# Reading a nanobody interface with ferrous iron transporter B

The starting design is a 116-residue nanobody, and its target is ferrous iron transporter B from Campylobacterales. Every structure and effect on binding here is a model's prediction, presumably a reasonable guess, but not a measurement.

Target sequence: MKKIKIALVGQPNVGKSLLINALCKANMKVGNFSGVTIEKASAKTFYKNYEFEVIDLPGTYSLDGYSEEEKITRHFLNQNDYDVIVNVLDATNLERNLILSAELLSLNKKMLLALNMCDEAKKEGIELDTSILSQEFQSQVVEISAKTKENLELLLQKIIILFESKFIPRSQFYTPLCEKSPEKEDLLYL

Starting nanobody: EVKLVESGGGLVQPGGSLRLSCAASGSIFRIYFMGWYRQTPGKQRDLVADISYDGDTDYGDSVKGRFTISRDNTKNTVYLQMNSLKPEDTAVYYCYGLTEVGDEYWGQGTQVTVSS

Structure prediction before any mutation:
């Protein structure tokens, strides 16, 4: 049985905890990151011939911050004790969430974007162009709902494909195709 | 564009056999997972079987031991040998492909009917 370690990363309140519970109801383990009192949670699930270990990193808005949560997240992600990054985003507030995604892309690690709350985004009339996002981040994008459990099997399938892939996103961040002067949100959104 | 073309469905008596095939064309990328889902009216599609590019297989519980999935990577074709067919196997069978870059593709579906 092959093992996949997943670094689960996202801003606070994007539904990471609900996603872990939906994927990994059994085998929750709770402890602390080394040398601090910040909670470390990991859980396991099984799909096909793979064991997935989901490591729940502290919610953070930026990898460049000074909080203990941001330092722990940055330190863990700079080590190689995981196979893939799953970046959970809130689809109802995508521009803010994509700032962290751009910083994650600069790590040159295997990554995919999980757009959570897509059921809510549709109700609010928010249109999502996942092909543009996938192109900009050179990463797979999957629309999910941890609340309704929509597309969670597809998420696991795409994690397997990412794990088995030889492709790693480039460190260089590509400018959007629009001709307007870029701002942070413009670079992350089209 | 990637197309999945299914063949081999039809009407068969209980205890009989059918062989489904699905050929993929137009893909720039390897199709990592290929397989079959089935759907009866009013229900969601259920996994019948799939197979990875490396030959790893997975089967739905109700078909284990009766169905065998295989693939020919040089032809981009997946096969489903369906033996000991039962009336509850009656469904529309959809070919499914997921490329190594995460793109999903579905076939049009082929009807399998098991009836005396």
């Amino acid at each position: 049985m092959k093992k996949i370690k997943i670094a689960l990363v996202g801003q606070p309140n994007v539904g990471k905890s609900l996603l872990i519970n939906a994927l990994c109801k059994a085998n929750m383990k709770v402890g602390n990151f080394s040398g601090v009192t910040i909670e470390k949670a990991s859980a396991k699930t099984f799909y096909k011939n793979y064991e997935f270990e989901v490591i729940d990193l502290p919610g953070t808005y930026s990898l460049d911050g000074y909080s203990e949560e941001e330092k722990i997240t940055r330190h863990f992600l700079n080590q190689n004790d995981y196979d893939v990054i799953v970046n959970v985003l809130d689809a109802t507030n995508l521009e803010r969430n994509l700032i962290l995604s751009a910083e994650l892309l600069s790590l040159n690690k295997k990554m995919l974007l999980a757009l959570n709350m897509c059921d809510e985004a549709k109700k609010e009339g928010i249109e999502l162009d996942t092909s543009i996002l996938s192109q900009e981040f050179q990463s797979q994008v999957v629309e999910i709902s941890a609340k309704t459990k929509e597309n969670l099997e597809l998420l696991l399938q795409k994690i397997i494909i990412l794990f088995e892939s030889k492709f790693i996103p480039r460190s260089q961040f590509y400018t959007p195709l629009c001709e307007k002067s870029p701002e942070k949100e413009d670079l992350l959104y089209l | 564009e990637v197309k999945l073309v299914e063949s081999g469905g039809g009407l068969v008596q209980p205890g009989g056999s059918l062989r489904l095939s699905c050929a993929a064309s137009g893909s720039i990328f390897r199709i990592y997972f290929m397989g079959w889902y089935r759907q009866t009216p009013g229900k969601q599609r259920d996994l019948v079987a799939d197979i990875s590019y490396d030959g790893d297989t997975d089967y739905g519980d109700s078909v284990k031991g009766r169905f065998t999935i295989s693939r020919d990577n040089t032809k981009n074709t997946v096969y489903l040998q369906m033996n000991s067919l039962k009336p509850e196997d009656t469904a529309v069978y959809y070919c499914y492909g997921l490329t190594e870059v995460g793109d999903e593709y579905w076939g049009q579906g082929t009807q399998v009917t098991v009836s005396s």

Numbering runs sequentially along each chain, without an antibody numbering scheme. Changed residues always belong to the nanobody.

The nanobody sits against a target helix and a neighbouring loop. From CDR1, Phe33 rests against the target's Lys48, Gln157, Ile160 and Ile161, and Tyr32 against its Ile161 and Glu164. In CDR2, Asp50 and Asp58 form salt bridges with the target loop's Lys48, while Asp54 lies near the like charge of target Glu164. CDR3 meets the helix: Tyr96 hydrogen-bonds to target Gln157, the Gly102 backbone does so to target Lys158, and Leu98 and Glu104 lean on target Leu154.

This is our initial working design, the reference that a mutant must beat to replace it.

## 1. Asp58→Glu + Gly102→Ser

This mutant is predicted to bind far less well than the working design. The model cannot place it reliably, so we can reason only from the old contacts. Glutamate keeps the charge that Asp58 offers target Lys48, but on a longer arm. Serine restricts the backbone where Gly102 bonds to target Lys158. Either could disturb the geometry, and neither is kept.

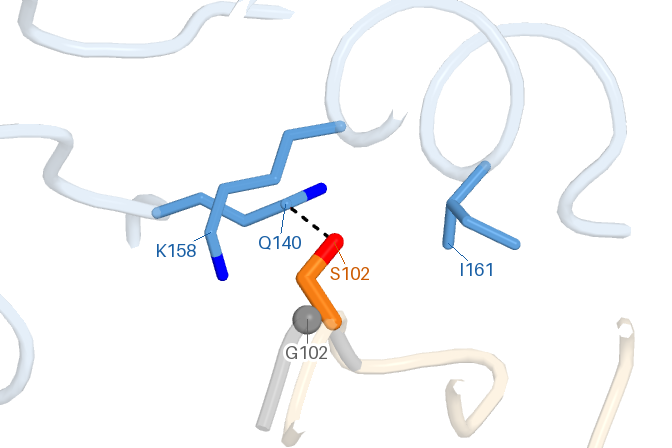
Gly102→Ser beside target Gln140, Lys158 and Ile161, with the old side chain in gray, the new in orange and target residues in blue. Dashes in these pictures mark polar contacts in a single prediction; some don't hold up in repeat predictions, and the text doesn't count them.

## 2. Glu100→Pro + Gly102→Phe

The predicted outcome for engagement of the target is a large loss, with no trustworthy pose. Glu100 only grazes target Ile161, but proline constrains a loop even where contacts are few. Phenylalanine adds a bulky ring at the glycine that bonds to target Lys158. CDR3 may be unable to hold its shape, and we discard both changes.

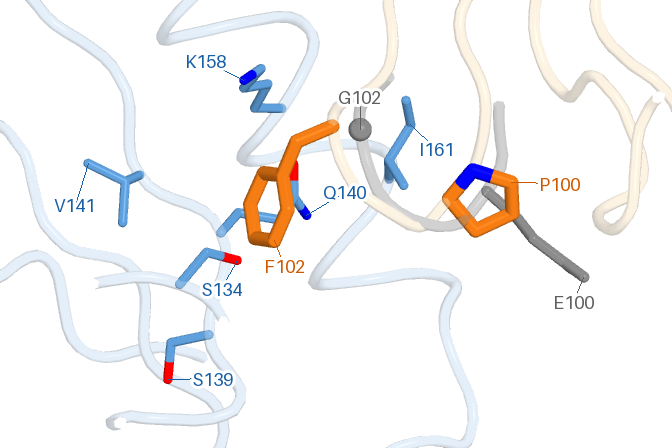
Glu100→Pro + Gly102→Phe, laid onto the working design's pose, near target Gln140, Lys158 and Ile161.

## 3. Tyr32→Leu + Val101→Ile

These changes are predicted to destabilize the complex greatly, leaving its arrangement uncertain. Leucine replaces the flat ring lying against target Ile161 and Glu164 with a branched chain. Isoleucine slightly enlarges a CDR3 residue that merely brushes target Gln140 and Ile161. Both remain hydrophobic, and the old contacts do not explain so large a loss. The working design stands.

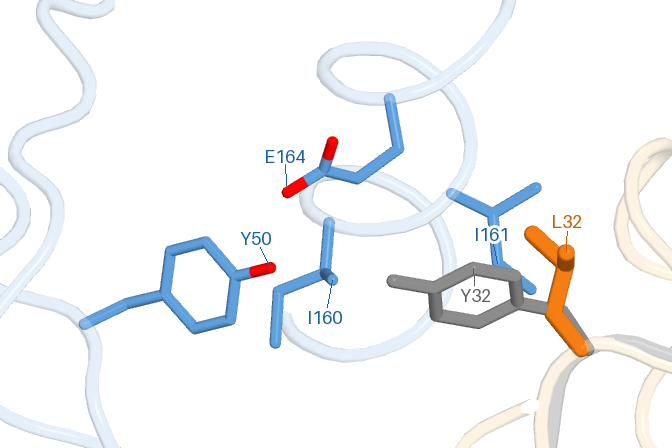
Tyr32→Leu, laid onto the working design's pose, with target Tyr50, Ile160, Ile161 and Glu164.

## 4. Val101→Ile + Glu104→Lys

With this pair, the modelled complex seems more loosely bound. Ile101 keeps only a faint contact with target Gln140, and Lys104 hardly reaches the target Leu154 that glutamate leans on. The charge reversal also puts a positive group near a helix bearing target Lys158, which could be unfavourable. The two effects cannot be separated, and neither change is kept.

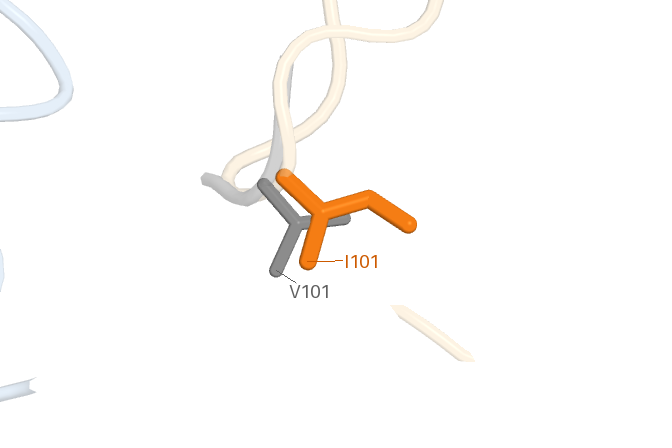
Val101→Ile, with no target residue close enough to be drawn.

## 5. Leu98→Phe + Glu104→Asp

This mutant's predicted binding falls far short of the working design's, and no dependable pose emerges. Leu98 fits against the target's Leu154, Gln157 and Ile161, where a larger, rigid ring may not find room. Aspartate retains the charge at 104 on a shorter chain. Preserving chemical class does not guarantee preserving fit, and we drop the pair.

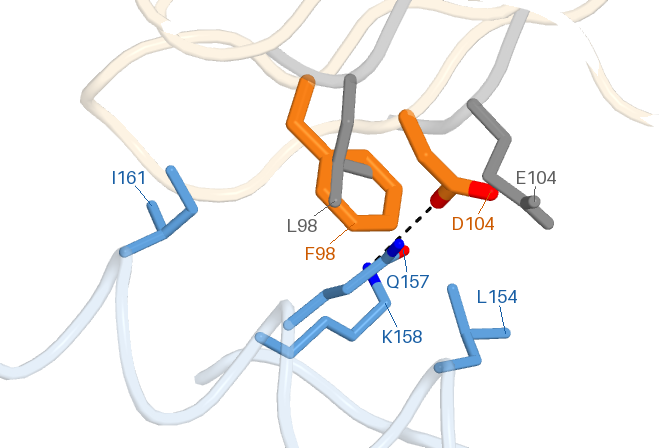
Leu98→Phe + Glu104→Asp with target Leu154, Gln157, Lys158 and Ile161.

## 6. Asp56→Ser + Val101→Glu

For target engagement, the computed result is a heavy loss, without a settled binding position. Serine removes a CDR2 charge that lightly touches target Asn49. Glutamate adds a charge to CDR3, next to the nanobody's own Glu100, which might alter the loop. The sparse original contacts offer no clear explanation, and the changes are set aside.

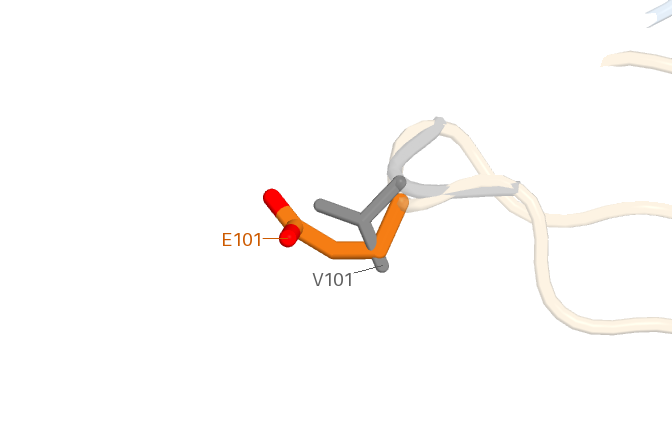
Val101→Glu, with no target residue near enough to appear.

## 7. Phe33→Leu + Asp50→Glu

The pair is expected to destabilize the complex severely, and the model cannot dock it with confidence. Phe33 spans the target's Lys48 loop and its helix, a surface that leucine would cover less fully. Glutamate could displace the carboxylate that Asp50 presents to the same lysine. Both changes may unsettle one patch, so neither can be blamed alone. We keep neither.

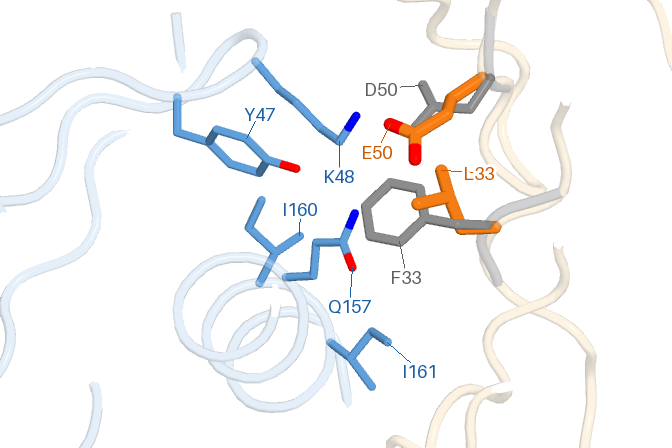
Phe33→Leu + Asp50→Glu, laid onto the working design's pose, with target Tyr47, Lys48, Gln157, Ile160 and Ile161.

## 8. Tyr32→Val + Tyr96→Phe

With these changes, the complex seems more tightly bound in the prediction. Val32 holds on to target Ile161 but gives up the contact with target Glu164. Phe96, lacking a hydroxyl, rests against target Gln157 instead of hydrogen-bonding to it.

The pose also shifts. The nanobody's framework residue Gln44 now lies against target Thr148 and hydrogen-bonds to it, including to its backbone. Meanwhile Asp58 loses its salt bridge to target Lys48, and Glu104 leaves target Leu154. The smaller side chains may let the nanobody settle into a better position, although we cannot credit either separately. Both enter the working design.

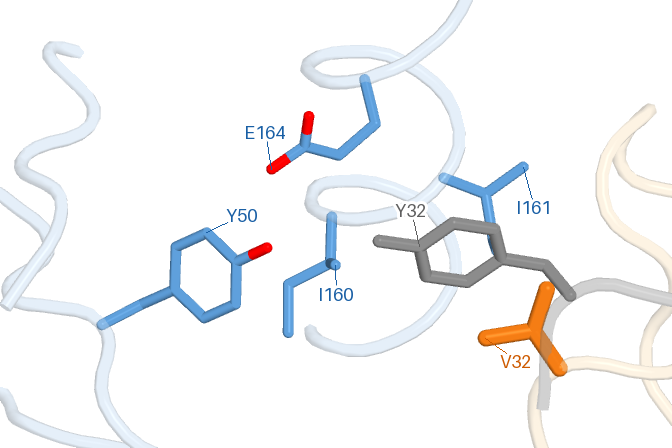
Tyr32→Val with target Tyr50, Ile160, Ile161 and Glu164.

## 9. Phe33→Pro + Thr57→Val

Predicted binding is far poorer than that of the new working design, with no reliable pose. Proline removes the ring that covers target Lys48, Gln157, Ile160 and Ile161, and constrains the CDR1 backbone. Valine removes a hydroxyl from a CDR2 residue that just skims target Lys48. The lost ring is the likelier cause, though it is not isolated here. Both are discarded.

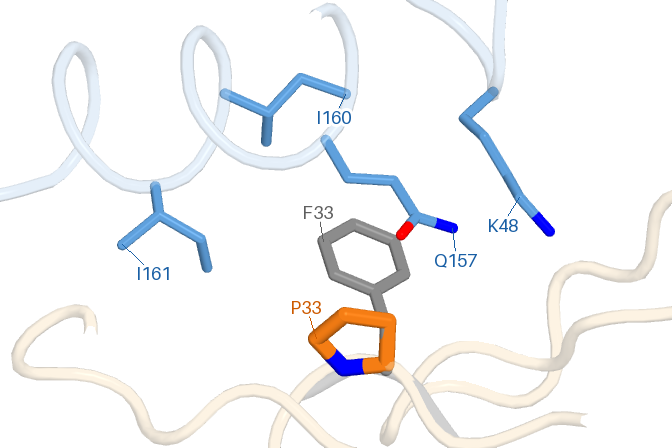
Phe33→Pro, laid onto the working design's pose, with target Lys48, Gln157, Ile160 and Ile161.

## 10. Ile51→Asp + Val101→Gln

The predicted outcome for engagement of the target is an improvement. Ile51 in CDR2 only grazes target Lys48, and Asp51 makes no steady target contact. Gln101 touches target Ile161 as lightly as valine does. Elsewhere, Asp50 loses a hydrogen bond to target Tyr47, and Phe96 moves off target Gln157.

These contacts do not explain the gain. Both changes put polar groups at the margin of the interface and might act indirectly through loop shape. Both are carried forward, joining Val32 and Phe96.

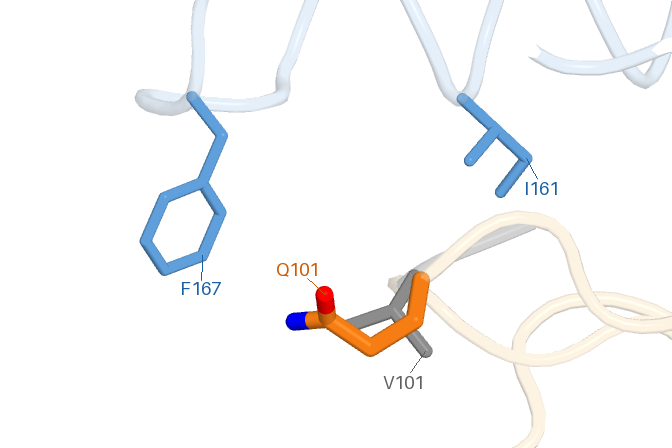
Val101→Gln with target Ile161 and Phe167.

## 11. Phe33→Asn + Leu98→Asp

This combination is computed to destabilize the complex badly, leaving no credible pose. Phe33 and Leu98 both cover target Gln157 and Ile161, and Leu98 now also lies along target Lys158. Aspartate might in principle pair with that lysine, but burying polar groups against isoleucine costs them their water with little in return. That probably contributes, and the working design stays.

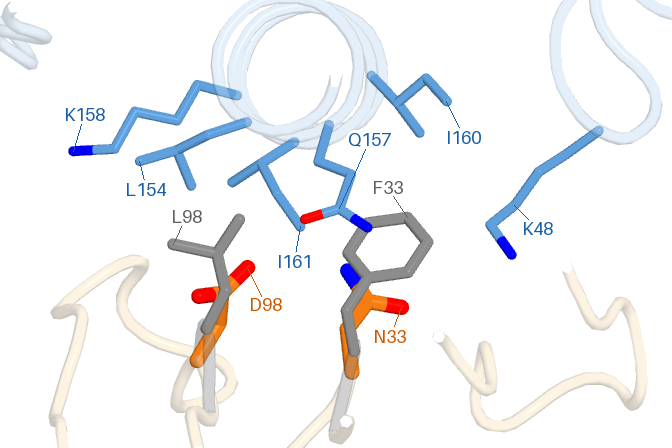
Phe33→Asn + Leu98→Asp, laid onto the working design's pose, with target Lys48, Leu154, Gln157, Lys158, Ile160 and Ile161.

## 12. Val32→Tyr + Gln101→Phe

With this pair, the predicted complex seems much more loosely bound. The restored Tyr32 lies against target Ile161, as valine does, and Phe101 only brushes target Gln140 and Ile161. Some contacts even return: Asp50 with target Tyr47, Phe96 with target Gln157, and Leu98 with target Leu154.

The contacts leave the loss unexplained, a reminder that more touching need not mean a better complex. Because the changes come together, this does not isolate the value of valine. We retain Val32 and Gln101.

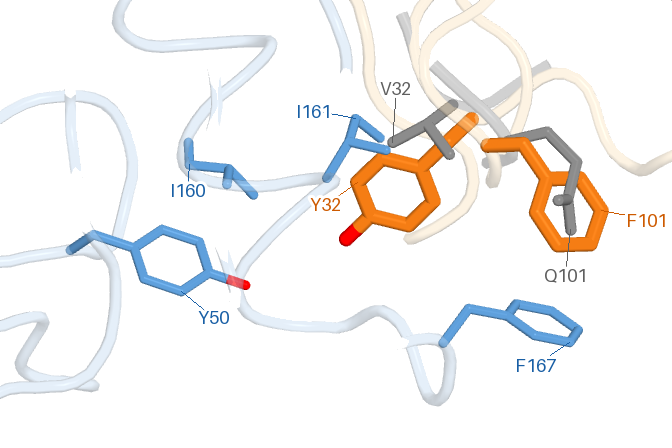
Val32→Tyr + Gln101→Phe with target Tyr50, Ile160, Ile161 and Phe167.

## 13. Glu100→Arg + Glu104→Tyr

In predicted binding, this mutant underperforms the working design by a wide margin, and its placement is uncertain. Glu104 in the working design forms a salt bridge with target Lys158, which tyrosine cannot replace. Arginine reverses the charge at position 100, which scarcely meets target Ile161. A less acidic CDR3 plausibly suits this lysine-bearing surface poorly. Neither change is adopted.

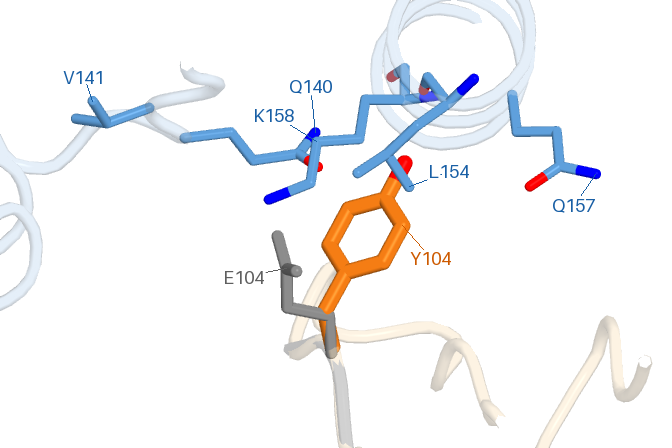
Glu104→Tyr, laid onto the working design's pose, with target Gln140, Val141, Leu154, Gln157 and Lys158.

## 14. Phe33→Ser + Leu98→Ile

The modelled effect on target engagement is a steep loss, with no convincing pose. Serine is too small to cover target Ile160 and Ile161 as Phe33 does. Isoleucine matches leucine in size but branches nearer the backbone, so it may fit differently against target Gln157, Lys158 and Ile161. Both changes are dropped.

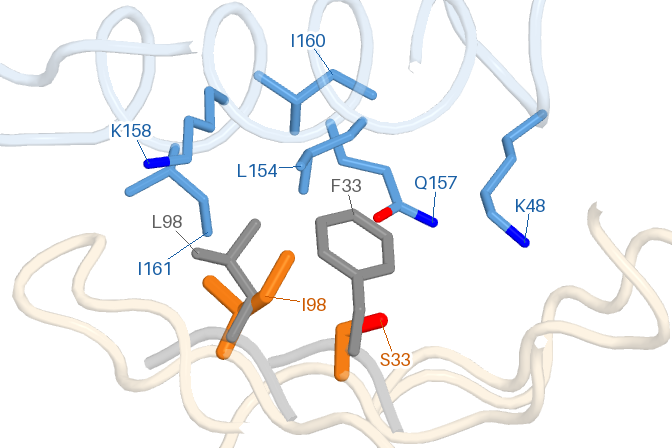
Phe33→Ser + Leu98→Ile, laid onto the working design's pose, with target Lys48, Leu154, Gln157, Lys158, Ile160 and Ile161.

## 15. Asp50→Met + Glu104→Asp

Together these are predicted to destabilize the complex strongly. Asp50 forms a salt bridge with target Lys48 and a hydrogen bond with target Gln157, whereas Met50 only grazes them. Asp104 preserves the salt bridge to target Lys158 and lies against that residue and target Leu154.

Other contacts rearrange. The nanobody gains hydrogen bonds from Tyr37 to target Glu153 and from the Gly102 backbone to target Lys158. It loses one from Gln44 to target Thr148 and another from the Asp56 backbone to target Lys48, while its Asp58 approaches the like charge of target Glu153. Since the bridge at 104 survives, losing Asp50 is the more plausible cause. We keep neither change.

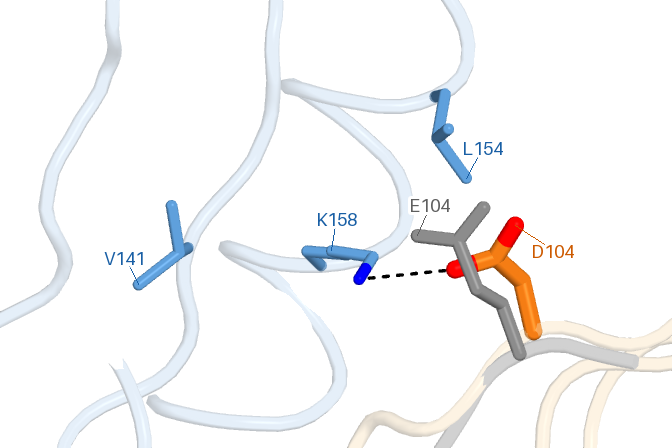
Glu104→Asp with target Val141, Leu154 and Lys158.

## 16. Phe33→Leu + Glu104→His

With these changes, the computed complex seems far looser, and its pose is unresolved. Leucine again offers less surface than Phe33 to the target's loop and helix. Histidine has no negative charge with which to pair with target Lys158. Hydrophobic cover and a salt bridge are probably compromised together, and the working design remains.

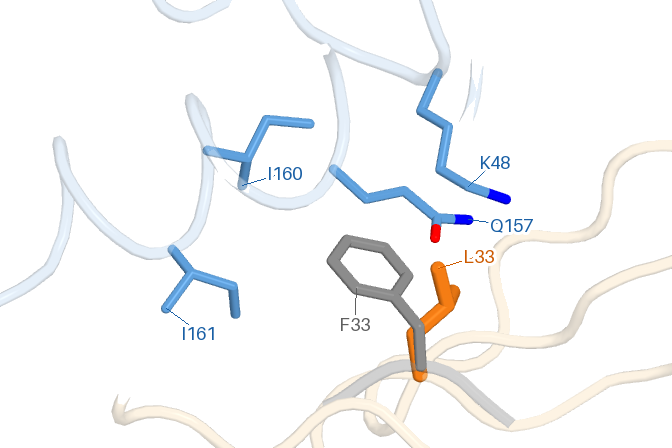
Phe33→Leu, laid onto the working design's pose, with target Lys48, Gln157, Ile160 and Ile161.

## 17. Asp50→Trp + Asp56→Asn

This mutant is predicted to bind much worse than the working design, and cannot be positioned reliably. Tryptophan puts a large, uncharged ring where Asp50 bonds to target Lys48 and Gln157. Asp56 hydrogen-bonds to target Asn49 and, through its backbone, to target Lys48. Asparagine could in principle keep those bonds, so tryptophan is the stronger suspect. Neither is carried forward.

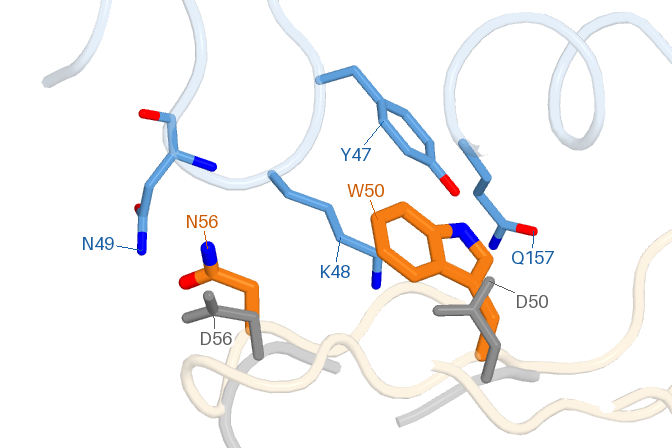
Asp50→Trp + Asp56→Asn, laid onto the working design's pose, with target Tyr47, Lys48, Asn49 and Gln157.

## What the target wants from a binder

The best design comes from mutant 10 and carries Tyr32→Val + Ile51→Asp + Tyr96→Phe + Val101→Gln. It is predicted to bind far better than the starting design, and the model is confident in its interface.

Final nanobody: EVKLVESGGGLVQPGGSLRLSCAASGSIFRIVFMGWYRQTPGKQRDLVADDSYDGDTDYGDSVKGRFTISRDNTKNTVYLQMNSLKPEDTAVYYCFGLTEQGDEYWGQGTQVTVSS

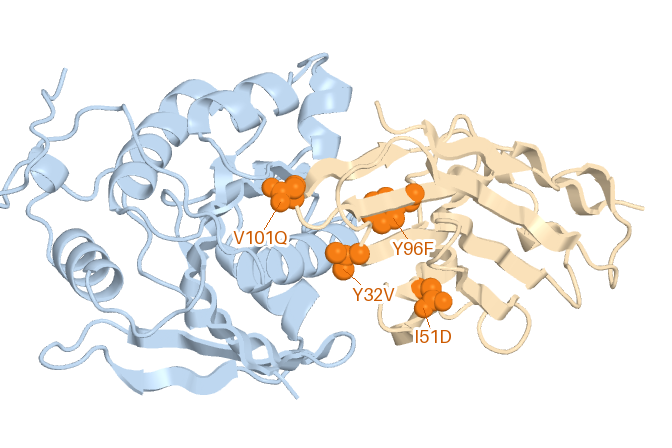
The whole final complex, with the target in pale blue, the nanobody in pale orange and side chains that differ from the start as orange spheres.

The predictions favor well-fitted hydrophobic cover on the target helix. The nanobody's Phe33 spans target Lys48, Gln157, Ile160 and Ile161, and its Leu98 covers target Gln157, Lys158 and Ile161. Beside them, a compact Val32 meets target Ile161 and Phe96 meets target Leu154.

Around this core, they favor acidic side chains facing the target's lysines: Asp50 for Lys48, with a hydrogen bond to Gln157, and Glu104 for Lys158. The nanobody's Asp56 adds hydrogen bonds to the target's Lys48–Asn49 loop. Its framework contributes too, with polar Gln44 against target Thr148 and Glu150, and Leu47 against target Glu153. Asp51 and Gln101 are favored as a pair, for reasons the contacts do not reveal.

The predictions argue against replacing the ring at 33, reshaping Leu98, removing the negative charge at 50 or 104, or adding a side chain at Gly102. Even conservative substitutions at these positions appear only in mutants predicted to bind worse. Because every mutant combines two changes, these preferences are inferences from paired results.